Interviewer: The target is a response regulator receiver domain-containing protein from Sphingobacteriaceae: MKKLIYVLEDDEDIRDILSIFFSDFDLEVKTFEDIKGFKEVMEISIPDLYILDINLPDGSGLDLADCIAAKDSTKNIPILLMSAHMNTQDISDSKFIKGFIQKPFDLYFMKEKVMELLAAS

The starting minibinder is: SEEERLFRLYKEKLREMAEERGYAVDEEGLNIATRILLKFMRRNAEQGDGGESEEEALERFANKIMKDFPFFTKPEEEQQ

Predicted structure:
């Protein structure tokens, strides 16, 4: 069975590139451009990993990560955050946030992190 | 095969675009970027209706990949 990844990112070309890149590694990728669209699916379909941009046009990926962590159906699914700012004092203490991916993207680092988290699950 | 010919064609196009912009080109990074480009162009053609030419889509991809995905480096940034 293919592992399923949800990616929340507002840039269409970034969504396309990430979807294409991960498909080469036998992964199914579903992408969302905003929190509204993500929330419409959140309780219907549960992925093996969330990758969330922190800065979204309709809110914060950090707040969404809190919503995911609060629900029994999704609280154990790992979360990676994407950020233009990497600050060690950002929410590094969360048990459900398993890491941060700095923009601009190192796709190999991202792939290694994703595969590590999917294997641990 | 046709896929292999397209890969080589797009690889050389992407290499030329990176070099013209002053990027140093790593062969492994270029191969990866080219595989992504092939599928990007296929998906872009399947969406069909945007009025964007093949050349415009290629330019858009190259700009995005060089800006947001550091497969390529500029030598002047390494001299600091």
């Amino acid at each position: 069975m293919k592992k399923l990844i949800y990616v929340l990112e507002d840039d269409e070309d970034i969504r396309d590139i990430l979807s294409i890149f991960f498909s080469d590694f036998d992964l199914e990728v579903k992408t969302f451009e905003d929190i509204k669209g993500f929330k419409e699916v959140m309780e219907i379909s549960i992925p093996d990993l969330y990758i969330l941009d922190i800065n979204l046009p309709d809110g914060s990926g950090l707040d969404l990560a809190d919503c995911i962590a609060a629900k029994d159906s999704t609280k154990n699914i790992p979360i990676l955050l994407m950020s233009a700012h990497m600050n060690t004092q950002d929410i590094s203490d969360s048990k459900f946030i398993k890491g941060f991916i700095q923009k601009p993207f190192d796709l190999y680092f991202m792939k290694e992190k994703v595969m590590e988290l999917l294997a641990a699950s | 095969s046709e896929e292999e010919r397209l890969f080589r064609l797009y690889k050389e196009k992407l290499r030329e675009m990176a070099e013209e912009r002053g990027y140093a080109v790593d062969e492994e990074g270029l191969n990866i970027a080219t595989r992504i480009l092939l599928k990007f162009m296929r998906r872009n053609a399947e969406q069909g209706d945007g009025g964007e030419s093949e050349e415009e889509a290629l330019e858009r991809f190259a700009n995005k990949i060089m800006k947001d995905f550091p497969f390529f480096t500029k030598p002047e940034e390494e001299q600091q």

Where do they meet?

Designer: The binder's second and third helices cover a hydrophobic target patch, including Ile17, Ile20, Phe21, Phe105 and Leu107, bordered by acidic Asp11, Glu12, Asp13, Asp16 and Asp24. All structures and binding effects here are computed, not measured. Each mutant is compared with the template, the best design so far.

Interviewer: Does Ile65Glu improve predicted recognition of the target?

Designer: No, it worsens greatly. Ile65, in the binder's third helix, rests against target Ile17; with glutamate, no reliable pose emerges. Burying a charge beside that hydrocarbon is probably costly.

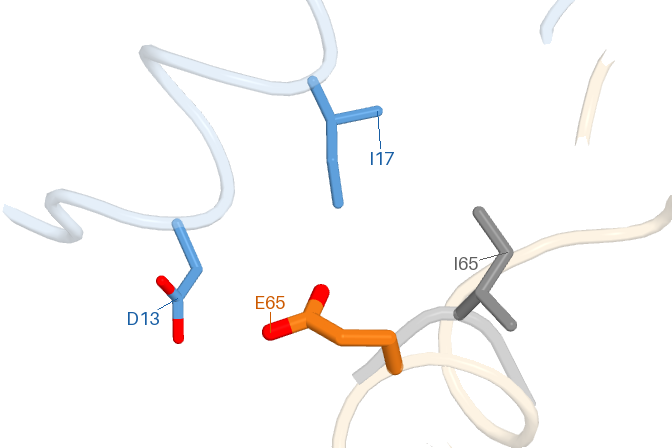
Ile65Glu near target Asp13 and Ile17, with the old side chain gray, the new one orange and target residues blue. Only one of the repeated predictions is pictured each time, with dashes for its possible hydrogen bonds; the description keeps to bonds found in a majority of the models.

Interviewer: True or false: Asn44Lys strengthens predicted binding.

Designer: True. Asn44, in the second helix, has no consistent contact, whereas the longer, positive lysine forms salt bridges with target Glu12 and Asp16. Complementing that acidic edge likely explains the gain. This becomes the template.

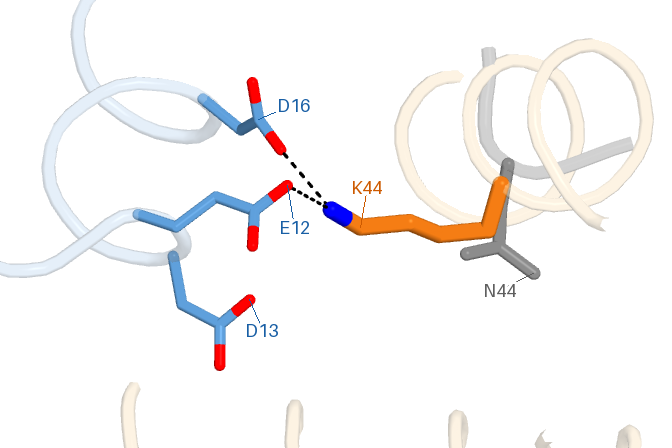
Asn44Lys with target Glu12, Asp13 and Asp16.

Interviewer: How would you tag the prediction for Gln47Arg with Phe71His: better, worse or tie?

Designer: Better. Second-helix Gln47 only grazes target Glu12, while arginine pairs with both Glu12 and Asp16. In the third helix, position 71 trades target Leu107 for Tyr108. The salt bridges plausibly help, though neither substitution is isolated. Both carry forward.

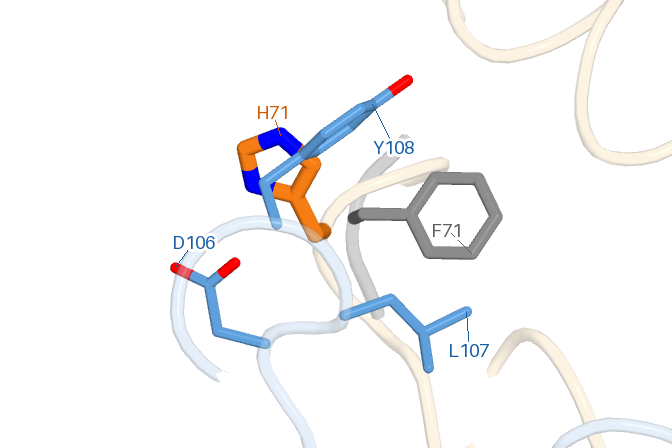
Phe71His with target Asp106, Leu107 and Tyr108.

Interviewer: Do Arg60Lys, Lys67Glu, Pro70Leu and Phe72Gly together improve modelled recognition?

Designer: No, it falls sharply, with no dependable pose. In the template, these third-helix residues supply a salt bridge to target Asp13 from Arg60, contact with Pro104 from Pro70 and marginally Lys67, and contact with Leu107 from Phe72. Glycine removes a hydrophobic side chain and glutamate adds charge near an acidic target, but blame cannot be assigned.

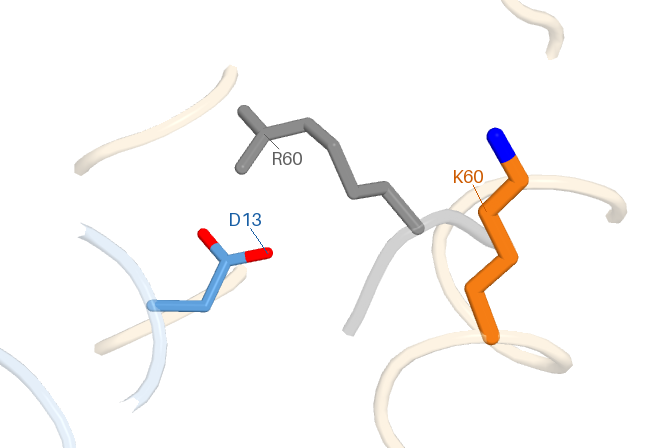
Arg60Lys beside target Asp13.

Interviewer: True or false: Lys67Pro alone is predicted to strengthen binding.

Designer: False; it gets much weaker. Lysine skims target Pro104, and proline makes no lasting contact. Binder Ile36 loses target Phe21 and binder Phe69 loses Ile14, despite new contacts near position 67. Proline restricts the backbone, which may shift the binder unfavorably in this template.

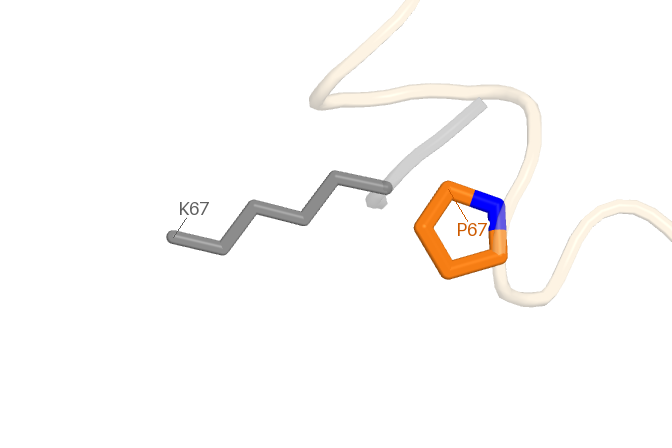
Lys67Pro, with no target residue close enough to draw.

Interviewer: Better, worse or tie for Asp68Ser in the model?

Designer: Worse. Serine removes a negative charge near target Asp11 and keeps the backbone hydrogen bond to Phe105. However, the aspartate's contact with Ile14 disappears, as do both salt bridges from binder Arg47. Those losses may outweigh the relieved repulsion.

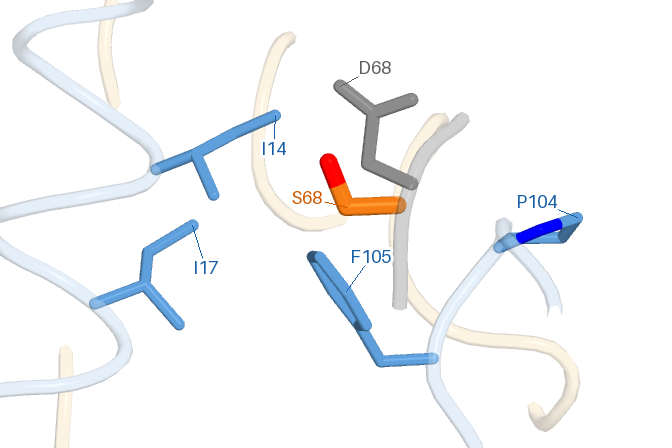
Asp68Ser with target Ile14, Ile17, Pro104 and Phe105.

Interviewer: Does combining Asp49Arg, Lys64Ile, Lys67Pro and Asp68Ser improve predicted recognition?

Designer: Yes, it improves. Third-helix position 64 gives up a salt bridge to target Asp11, but isoleucine adds hydrophobic contact with Ile14 and Ile17 while still touching Asp13. Pro67 now sits against target Pro104, and Ser68 hydrogen-bonds to the backbone of Phe105 and Leu107. Loop position 49 has no stable contact either way.

Two substitutions that hurt separately thus belong to a better combination, perhaps because Ile64 reseats this stretch. All four enter the template.

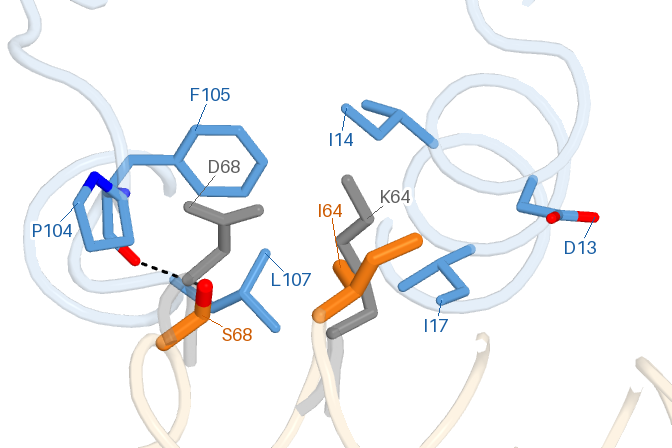
Asp68Ser and Lys64Ile, with the old binder laid onto the new pose, near target Ile14, Ile17, Phe105 and Leu107.

Interviewer: True or false: Ile36Phe, Arg43Lys, Arg60Ser and Ile64Trp strengthen computed binding.

Designer: False; it weakens considerably. In the second helix, position 36 moves from target Ile20 to Phe21, and Lys43 lacks arginine's salt bridge to Asp16 and hydrogen bond to Ser19. Ser60 offers Asp13 a hydrogen bond in place of a salt bridge. Trp64 reaches target Phe105, but binder Ser68 loses side-chain contact there. Lost charge pairing and crowding could both contribute.

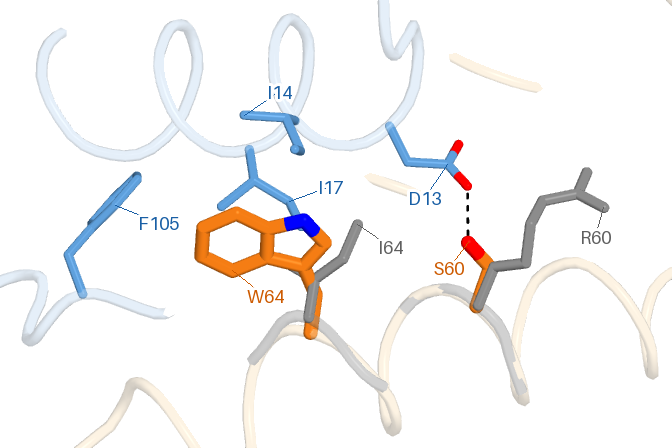
Ile64Trp and Arg60Ser with target Asp13, Ile14, Ile17 and Phe105.

Interviewer: Which tag does the model give Arg43His with Ile64Asn?

Designer: Worse, by a wide margin. The shorter, mostly neutral histidine hydrogen-bonds to target Asp16 but loses the salt bridge, along with Ser19 and Ile20. Asn64 keeps only Ile17, dropping Asp13 and Ile14. A polar amide probably suits that greasy spot poorly, though either substitution could dominate.

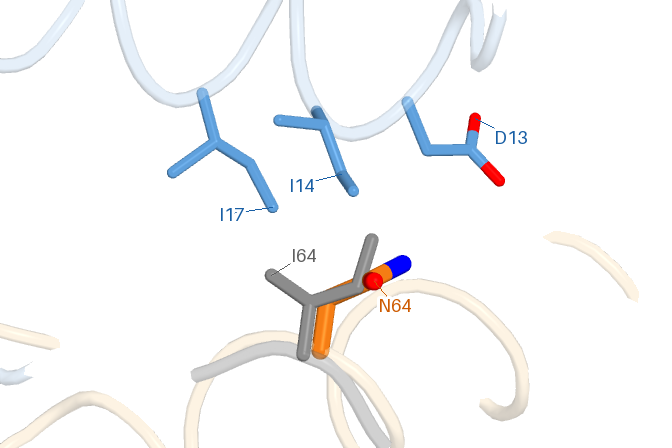
Ile64Asn with target Asp13, Ile14 and Ile17.

Interviewer: Is Glu78Ala expected to improve recognition?

Designer: No; recognition is about the same. Neither residue engages the target from this position in the binder's tail, so the template stays.

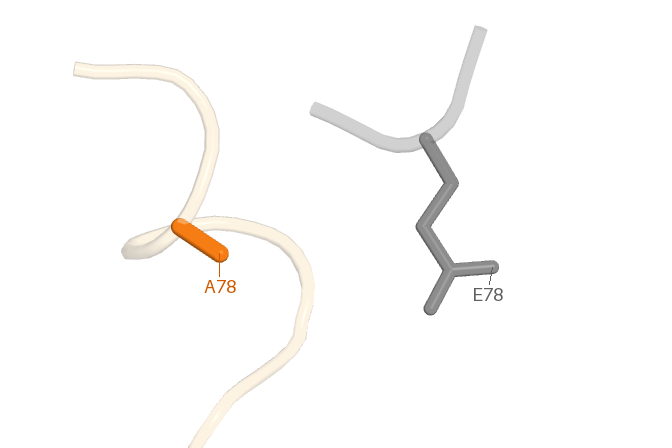
Glu78Ala, with the old binder laid onto the new pose and no target residue close enough to draw.

Interviewer: True or false: the binder's Met17Lys strengthens predicted binding.

Designer: False; it is essentially unchanged. Neither side chain holds a target contact from the first helix. Binder Glu52 no longer lies near the like-charged target Asp13, without evident benefit, so Met17 stays.

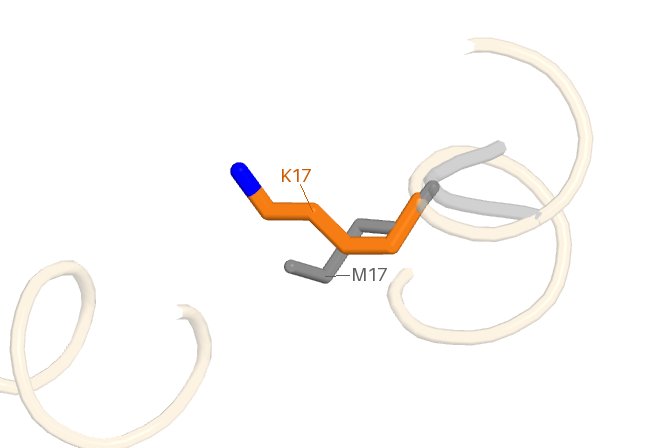
Met17Lys, with no target residue close enough to draw.

Interviewer: Better, worse or tie for the predicted binding of Phe40Gln, Arg60Tyr and Ile64Thr?

Designer: Far worse, with no trustworthy pose. Second-helix Phe40 covers target Asp13, Asp16 and Ile17, Arg60 pairs with Asp13, and Ile64 meets Asp13, Ile14 and Ile17. Making two hydrophobic residues polar while removing a positive charge likely undermines the center of the interface.

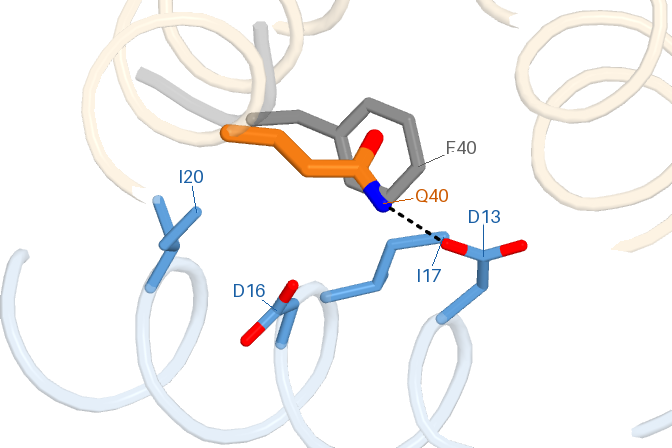
Phe40Gln with target Asp13, Asp16, Ile17 and Ile20.

Interviewer: Do Phe40Met and Ile64Phe improve modelled recognition?

Designer: No, it worsens. Met40 touches the same three target residues as phenylalanine, and Phe64 exchanges Asp13 for Phe105. Binder Ser68 loses side-chain contact with Phe105, as it does alongside Trp64. Both substitutions remain hydrophobic, so shape may matter, but the contacts don't settle it.

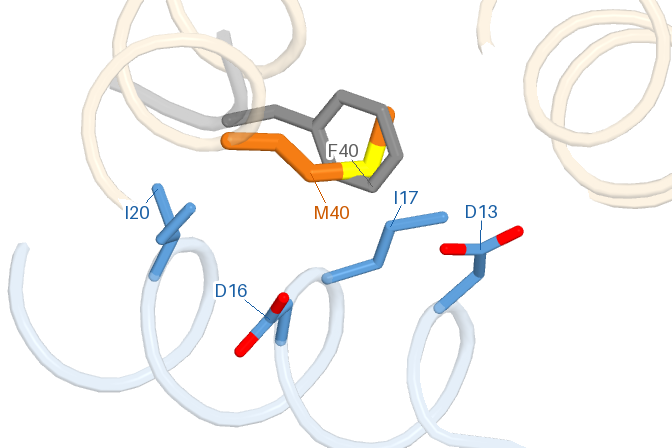
Phe40Met with target Asp13, Asp16, Ile17 and Ile20.

Interviewer: True or false: Phe40Leu, Phe61Leu and Phe69Ile are predicted to strengthen binding.

Designer: False; it gets weaker. Leu40 trades target Asp13 for Ile20. In the third helix, Leu61 leaves Ile17 for Asp13, and Ile69 merely brushes Leu107, whereas phenylalanine lies against Tyr108. The smaller side chains probably fill the interface less well than the rings.

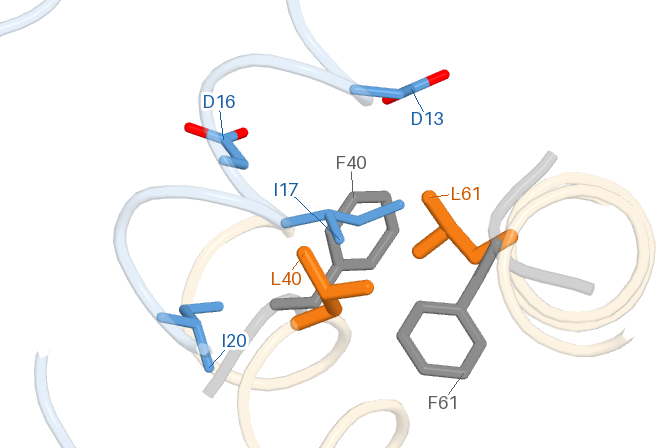
Phe40Leu and Phe61Leu with target Asp13, Asp16, Ile17 and Ile20.

Interviewer: How does the model tag Ala24Glu, Ala33Ile and Pro70Asp together?

Designer: Better. Ile33, in the second helix, reaches target Tyr108, which alanine does not, while position 70 lets go of it. Binder Gly29 and Ile32 also engage Tyr108, and Ile36 regains Phe21. Binder loop position 24 stays out of contact. Closer packing around the tyrosine is a plausible explanation, though no substitution earns sole credit. All three join the template.

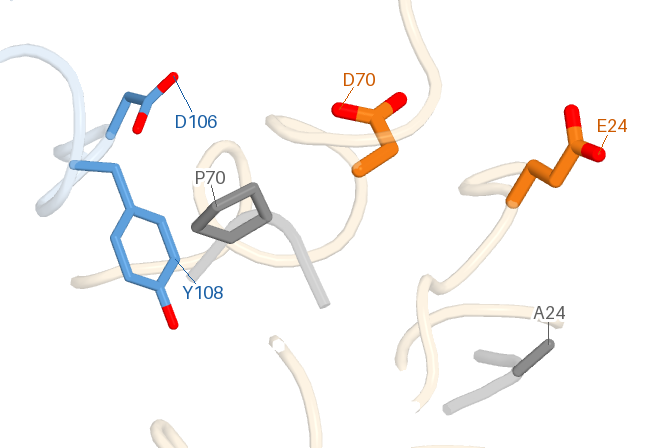
Pro70Asp and Ala24Glu, with target Asp106 and Tyr108 shown.

Interviewer: Do Lys44Arg, Arg47Tyr, Ile64Leu and Ile65Thr improve predicted recognition?

Designer: No, it declines. Arg44 keeps the salt bridge that lysine now makes with target Asp13, but Tyr47 forfeits those with Glu12 and Asp16. Leu64 loses side-chain contact with Asp13 and Phe105, while Thr65 retains Leu107 and adds Ile17. The missing charge at 47 is a likely contributor, though not isolated.

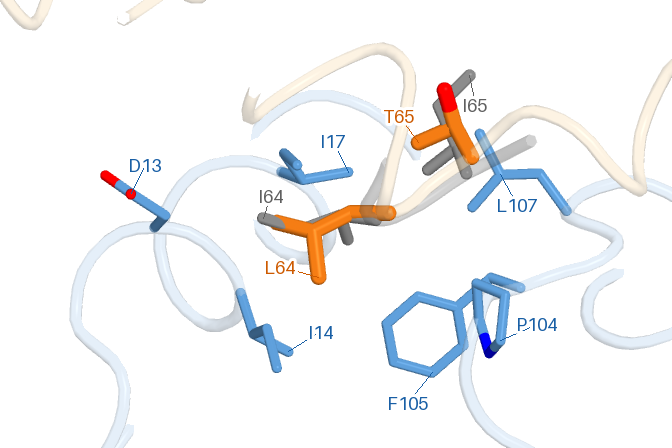
Ile64Leu and Ile65Thr near target Ile14, Ile17, Phe105 and Leu107.

Interviewer: Which design is best overall?

Designer: The template carrying Ala24Glu, Ala33Ile, Asn44Lys, Gln47Arg, Asp49Arg, Lys64Ile, Lys67Pro, Asp68Ser, Pro70Asp and Phe71His. It is predicted to bind far better than the start, with a confidently modelled interface.

Its sequence is: SEEERLFRLYKEKLREMAEERGYEVDEEGLNIITRILLKFMRRKAERGRGGESEEEALERFANIIMPSFDHFTKPEEEQQ

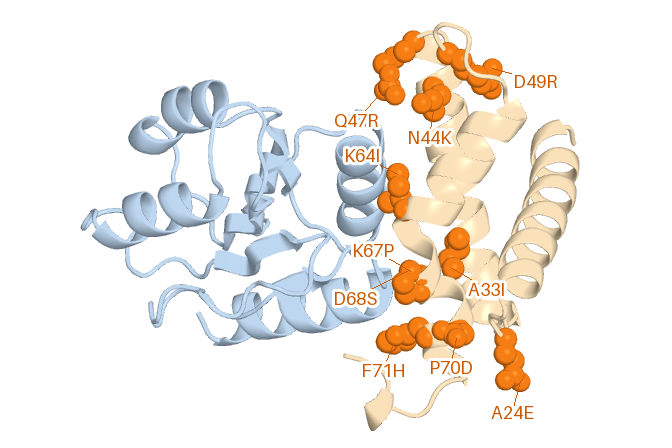
The final complex, with the target pale blue, the binder pale orange and side chains that differ from the start as orange spheres.

Interviewer: What does this target want from a binder?

Designer: The predictions favor a hydrophobic center with a positive rim. Binder Ile36, Phe40, Phe61, Ile64 and Ile65 cover target Ile14, Ile17, Ile20, Phe21, Phe105 and Leu107, while Ile32, Ile33, His71 and Phe72 surround Tyr108. Long, positive side chains at binder positions 39, 43, 44, 47 and 60 meet the target's acidic residues. Pro67 and Ser68 fit the target loop around Phe105, but are favored only in the combination that includes Ile64.

The predictions argue against a negative charge at 65, stripping positive charge from the rim, and replacing the phenylalanines at 40, 61 and 69. Every mutant replacing Ile64, whether with a polar residue, an aromatic one or leucine, also fares worse. Apart from Ile65Glu, those cautions rest on grouped substitutions, so they say less about any single position.